# Fitting a Helical Minibinder to an HxlR Family Regulator

A helix-borne tryptophan is the landmark of this site on the target, a bacterial HxlR family transcriptional regulator. The binder has 75 residues and presents two helices to it. Each change in binding described here is a computed prediction, as is each structure, and none is confirmed by measurement.

Target sequence: MACPTRELLDRVGSKWTVMIVLLLADLGERRFGELRRRMPGVSQKMLTQTLRQLQDDGLVSRRVEPSSPPAVHYELTRLGGTLVGPLRALKQWAEDNMTQVKAAGGSA

Starting binder: MSKRELFKQGKEIAKEAQKQMENLIEKEAEAVAHDHDHDHDHERLAALERLRNFVRRFFGELYDWFDYLIENAKN

Structure prediction before any mutation:
């Protein structure tokens, strides 16, 4: 789903990292496929690499549910959850203003 | 508020967000250092330094984007 925050970050090379963190903060624990469906345009390779980097940096934890086939879940760690707060102000600004700015530019 | 003023406001919010994130990372690094109990303290601190570097790179790119938006805003 395109959203004002995604539109703001579209020109930032590490946008997927921040988008994943914000999605997990809003939605809670999610499977890989659910994250991918919420991030149109991300490749499976890019999502896998980004989640691994987030895990290595201590922001995301990966949990394997023992099932057939195994289900893999991702959620924010305590540190990841703590770092979301400062990003919410930026997210809120984008939600309040980017749609209005785009609408004004595209009004017809 | 003009688009130019709006984008300047967004950039200031981003600067504050970066400051707060770096402060939180520093607090976590301080907590790791004062714990004194893990063989992996160096690894944890290195991960926090990588995170700090990521934050600086992310916001730097974001500031470049805001500067582009501000420069190209028509009143």
């Amino acid at each position: 789903m395109a959203c004002p925050t995604r539109e703001l970050l579209d020109r930032v090379g590490s946008k997927w990292t921040v988008m994943i963190v914000l999605l997990l903060a809003d939605l809670g624990e999610r499977r890989f496929g659910e994250l991918r469906r919420r991030m149109p345009g991300v490749s499976q390779k890019m999502l896998t690499q980004t989640l691994r980097q987030l895990q290595d940096d201590g922001l995301v934890s990966r949990r394997v549910e023992p099932s057939s086939p195994p289900a893999v879940h991702y959620e924010l760690t305590r540190l990841g959850g703590t770092l979301v707060g400062p990003l919410r102000a930026l997210k809120q600004w984008a939600e309040d203003n980017m749609t209005q700015v785009k609408a004004a530019g595209g009004s017809a | 508020m003009s688009k130019r003023e709006l984008f300047k406001q967004g950039k200031e919010i981003a600067k504050e967000a970066q400051k707060q994130m770096e402060n939180l990372i520093e607090k976590e690094a301080e907590a790791v250092a004062h714990d004194h109990d893990h063989d992996h303290d160096h690894e944890r601190l290195a991960a926090l330094e990588r995170l700090r570097n990521f934050v600086r790179r992310f916001f730097g790119e974001l500031y470049d984007w805001f500067d582009y938006l501000i420069e190209n805003a028509k009143n």

Each candidate is built on the running best and compared with it. Changes always refer to the binder.

## 1. Position 24

Q: What does L24I do in the first helix?

A: It is predicted to stabilize the complex and enters the running best. Leucine lies against target Leu83 and Pro86, and isoleucine keeps both while adding Thr82. Its branch near the backbone may fit this patch more closely.

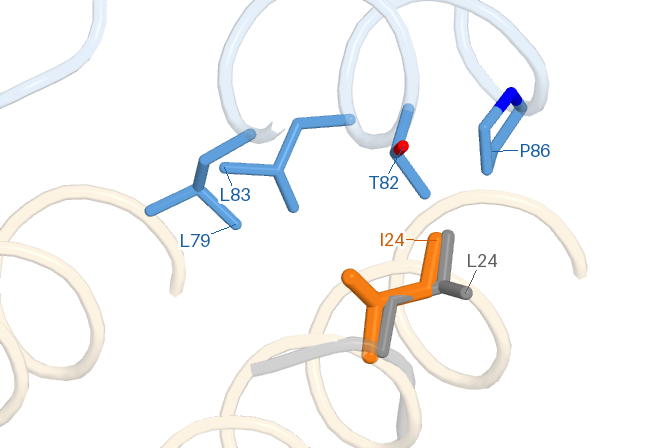
L24I beside target Leu79, Thr82, Leu83 and Pro86, with the old side chain gray, the new one orange and the target's residues blue. In every panel, a dashed line is a polar contact in that particular model; the text follows the consensus of the predictions, so the two can differ.

## 2. Positions 28 and 61

Q: How does E28R/E61Q, one change per helix, fare?

A: It comes out behind in the prediction. Binder Glu28 forms a salt bridge with target Arg78, which arginine cannot. Gln61 preserves glutamate's contacts with target Val12 and Gly13. The charge reversal is the likelier cause, though it is not tested alone.

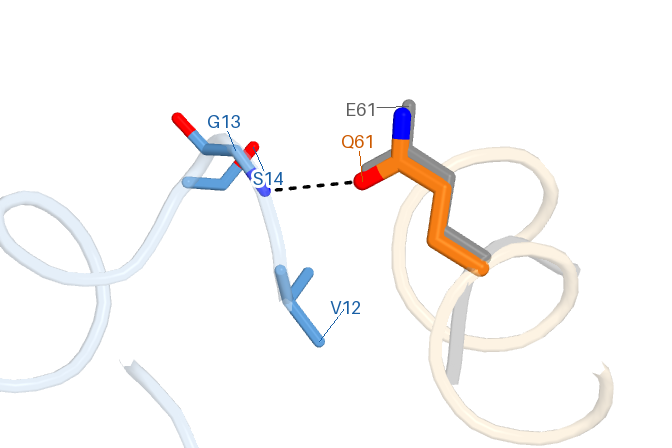
E61Q with target Val12, Gly13 and Ser14.

## 3. Positions 25 and 66

Q: What follows from I25Y/F66T, again spanning both helices?

A: The pair is predicted to destabilize the complex severely. Binder Ile25 normally touches target Leu83, and Phe66 meets target Leu8 and Trp93. This candidate has no reliable modelled placement, so crowding at 25 cannot be told apart from lost hydrophobic surface at 66.

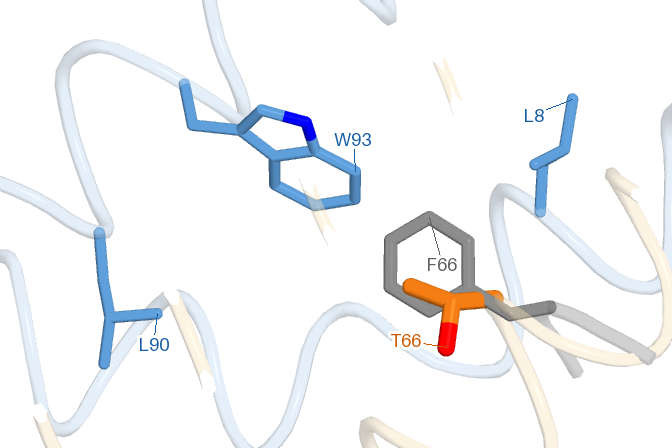
F66T with target Leu8, Leu90 and Trp93.

## 4. Position 14

Q: What about A14L, in the first helix?

A: It comes out far behind in the prediction. Alanine only grazes target Leu90, while leucine presses against it. However, binder Phe7 and Gln9 lose target Trp93, and binder Arg44 approaches the like-charged target Arg78. The added bulk may shift the whole binder.

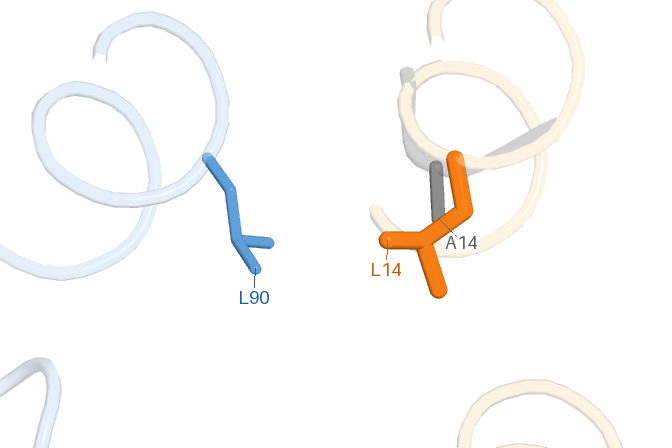
A14L with target Leu90.

## 5. Position 51

Q: How does L51I, in the second helix, compare?

A: This candidate comes out ahead in the prediction and becomes the running best. The side chain keeps target Leu59 and trades Leu83 for Asp57. That exchange does not obviously explain the gain, though shape may matter.

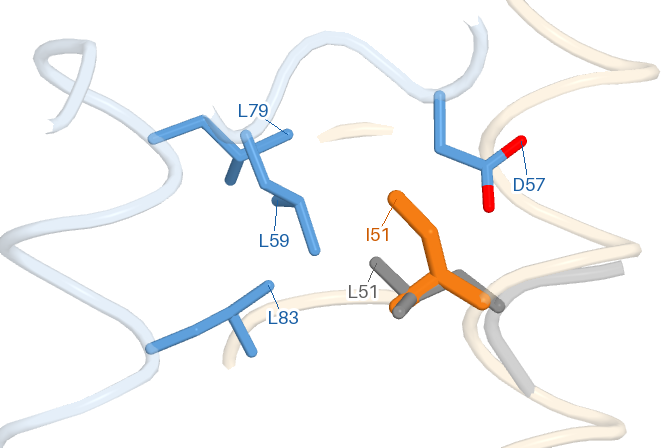
L51I with target Asp57, Leu59, Leu79 and Leu83.

## 6. Position 13

Q: What happens with I13V in the first helix?

A: The prediction is about level, and isoleucine stays. Both side chains touch target Ala89, Leu90 and Trp93, so the carbon that valine lacks seems dispensable.

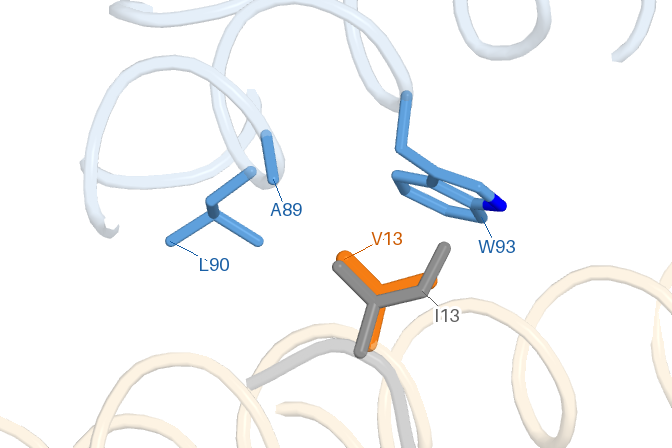
I13V with target Ala89, Leu90 and Trp93.

## 7. Positions 20 and 51

Q: Where does Q20V/I51N, a change in each helix, land?

A: Far behind in the prediction. Binder Gln20 rests on target Pro86, and Ile51 on target Asp57 and Leu59, but the new pair yields no trustworthy arrangement. Burying polar asparagine could be costly, although valine may share the blame.

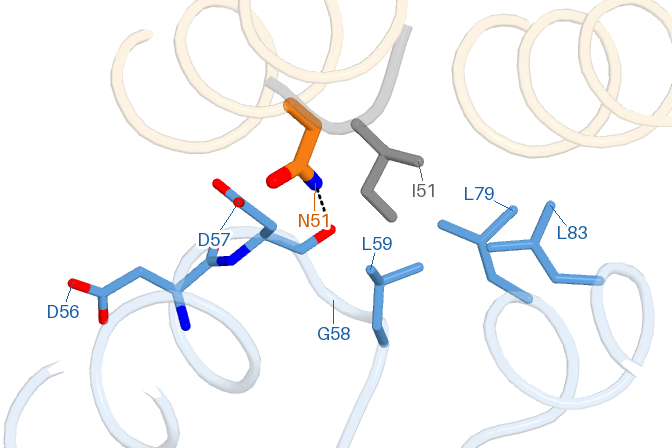
I51N with target Asp56, Asp57, Gly58, Leu59, Leu79 and Leu83.

## 8. Position 3

Q: What does K3Y do at the start of the first helix?

A: Predicted stability hardly moves, so lysine remains. Lysine touches target Val101, whereas tyrosine meets Gln100, as binder Leu6 now does too. This edge appears to accept either arrangement.

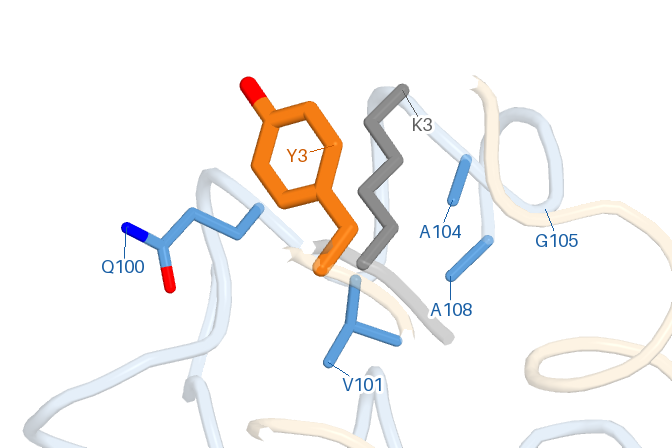
K3Y with target Gln100, Val101, Ala104, Gly105 and Ala108.

## 9. Positions 7 and 74

Q: How does F7L/K74T fare?

A: It is predicted to stabilize the complex, and both changes join the running best. In the first helix, Phe7 touches target Trp93, while Leu7 also reaches Val101. Hydrogen bonds appear from binder Lys3 to the target's Ala103 backbone and from the binder's Leu6 backbone to Trp93. Position 74, in the tail, makes no lasting contact either way. Leucine may let the helix settle better, but neither change is isolated.

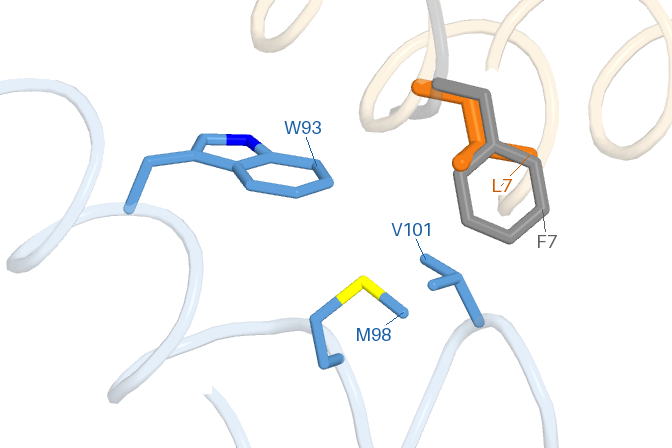
F7L with target Trp93, Met98 and Val101.

## 10. Position 61

Q: What comes of E61R in the second helix?

A: It roughly ties in the prediction, and glutamate stays. Both residues lie against target Val12. Glutamate's hydrogen bond to the Gly13 backbone gives way to bonds with the Val12 backbone and Ser14, while binder Trp65 loses its bond to the target's Leu8 backbone. Charge seems secondary here.

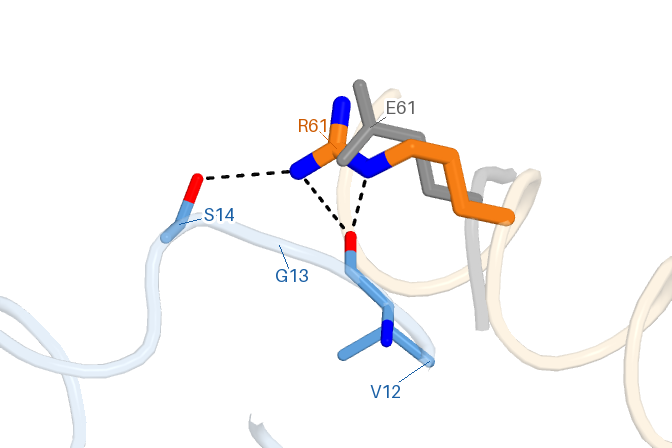
E61R with target Val12, Gly13 and Ser14.

## 11. Positions 20 and 58

Q: And Q20F/F58S, with one change on each helix?

A: The complex is predicted to be strongly destabilized. Binder Phe20 touches target Pro86, just as glutamine does. Binder Phe58 covers target Leu9, Val12 and Val18, but serine keeps only Val12, adding a hydrogen bond to its backbone. Uncovering this hydrophobic patch is a plausible cause, though position 20 may contribute.

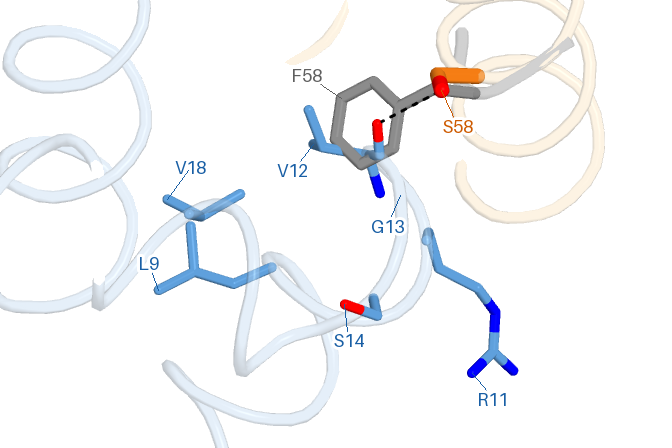
F58S with target Leu9, Arg11, Val12, Gly13, Ser14 and Val18.

## 12. Position 14

Q: How does A14I compare in the first helix?

A: It falls behind in the prediction. Alanine by now sits against target Leu90, which isoleucine merely brushes. Binder Leu7, Ile24 and Ile25 lose target Trp93, Pro86 and Leu83, respectively. As with leucine, extra bulk seems to unseat the helix.

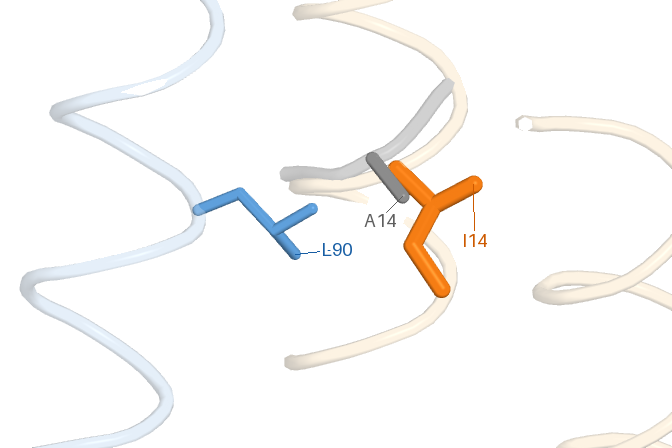
A14I with target Leu90.

## 13. Position 1

Q: What does M1H do at the binder's tip?

A: It leaves the prediction essentially unchanged and is not kept. Either residue only skims target Gln100, and binder Gln9 loses contact with target Trp93 at no evident cost.

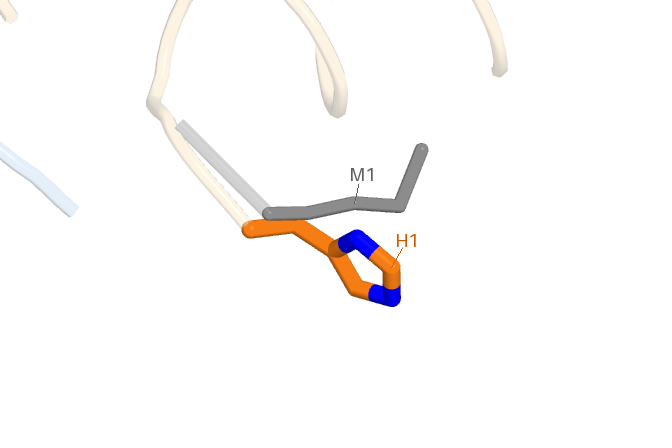
M1H, with no target residue close enough to be drawn.

## 14. Positions 7 and 13

Q: What results from L7M/I13L, both in the first helix?

A: The pair is predicted to destabilize the complex. Binder Met7 keeps target Val101 but loses Trp93, and binder Leu13 keeps target Ala89 and Trp93 but loses Leu90. Both remain hydrophobic, which points to shape, at either position or both.

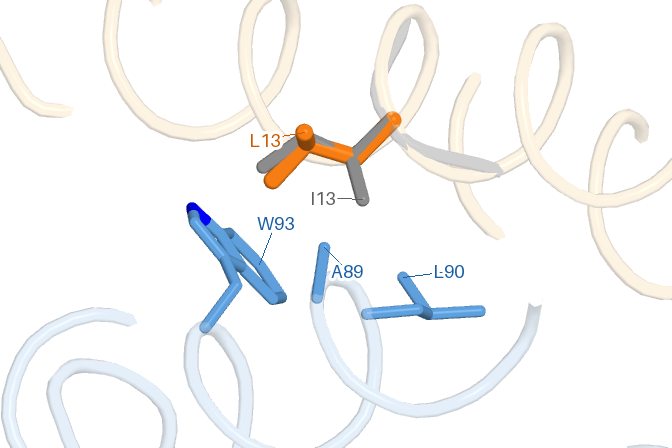
I13L with target Ala89, Leu90 and Trp93.

## 15. Position 24

Q: Where does I24W leave the first helix?

A: It comes out behind in the prediction. Tryptophan keeps target Thr82 and reaches Leu79, but gives up Leu83 and Pro86. Binder Leu7 also loses target Trp93, and Ile13 and Ala14 lose target Leu90. The ring is probably too large for the spot isoleucine fills.

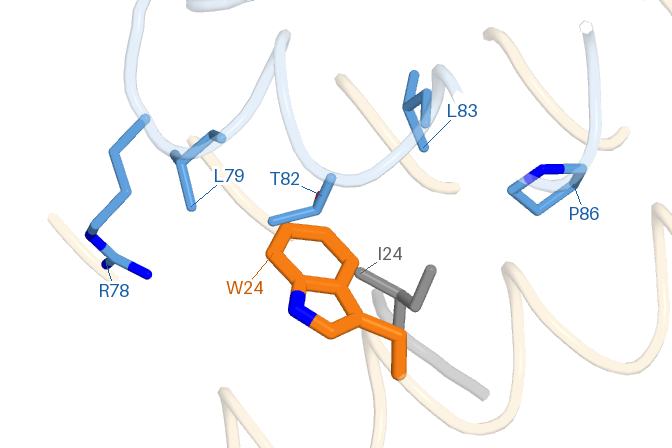
I24W with target Arg78, Leu79, Thr82, Leu83 and Pro86.

## 16. Positions 6 and 54

Q: How does L6F/F54W, spanning both helices, fare?

A: A large destabilization of the complex is predicted. Binder Phe6 spreads beyond leucine's contacts with target Trp93 and Val101 to Asn97 and Gln100. Binder Trp54 retains target Ser14, Thr17 and Val18 and adds a hydrogen bond to Ser14. Yet binder Lys3 and Leu6 lose their hydrogen bonds, and Leu7 leaves Trp93. Either ring may gain local contact at its neighbours' expense.

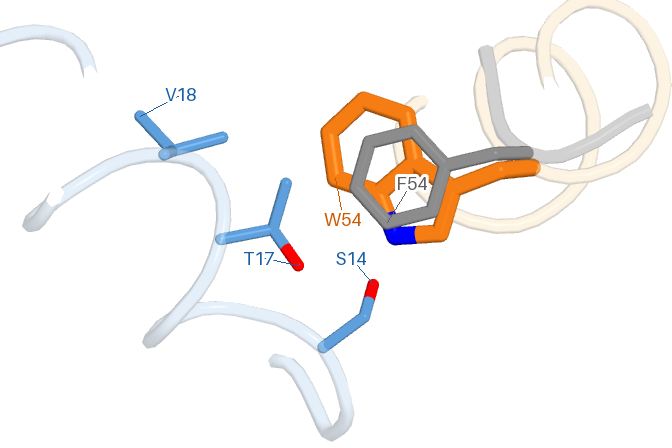
F54W with target Ser14, Thr17 and Val18.

## 17. Position 66

Q: What does F66N do in the second helix?

A: It is predicted to destabilize the complex sharply. Phenylalanine links target Leu8, Leu90 and Trp93, while asparagine holds none steadily, and contacts from binder Lys3, Leu7 and Ala14 also lapse. The ring appears to anchor this region, which would fit the F66T/I25Y result too.

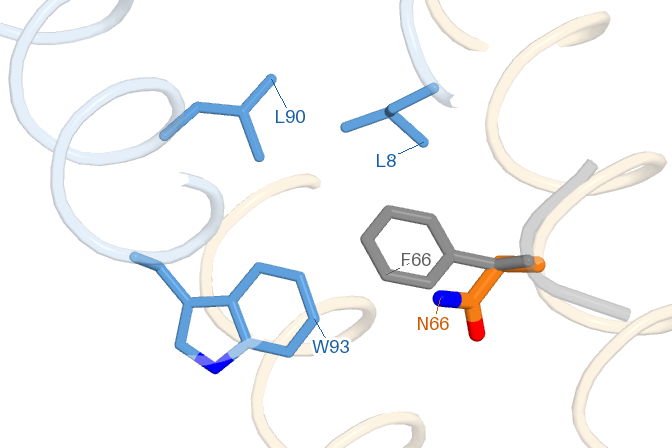
F66N with target Leu8, Leu90 and Trp93.

## What this target wants

The best design carries F7L/L24I/L51I/K74T and comes out far ahead of the start in the prediction, with a confidently modelled interface.

Final binder: MSKRELLKQGKEIAKEAQKQMENIIEKEAEAVAHDHDHDHDHERLAALERIRNFVRRFFGELYDWFDYLIENATN

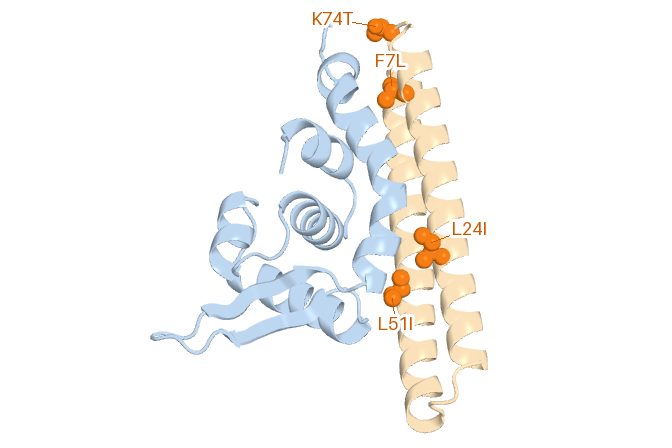
The whole final complex, with the target pale blue, the binder pale orange and side chains that differ from the start as orange spheres.

The predictions favor a closely fitted hydrophobic face. On the binder's second helix, that means Phe66 against target Leu8, Leu90 and Trp93, and isoleucine at 51 beside target Leu59. Phe54 and Phe58 over target Val18 also look worth keeping, although they are only changed in pairs with other positions.

On the first helix, they favor isoleucine at 24, isoleucine or valine at 13, a small alanine at 14 and probably leucine at 7. An acidic residue at 28, facing target Arg78, seems preferable. Binder positions 1, 3 and 61 tolerate the alternatives tried.

They argue against extra bulk at 14 or 24, small polar residues in place of hydrophobic anchors, and new contacts that come at the cost of the packing around target Trp93.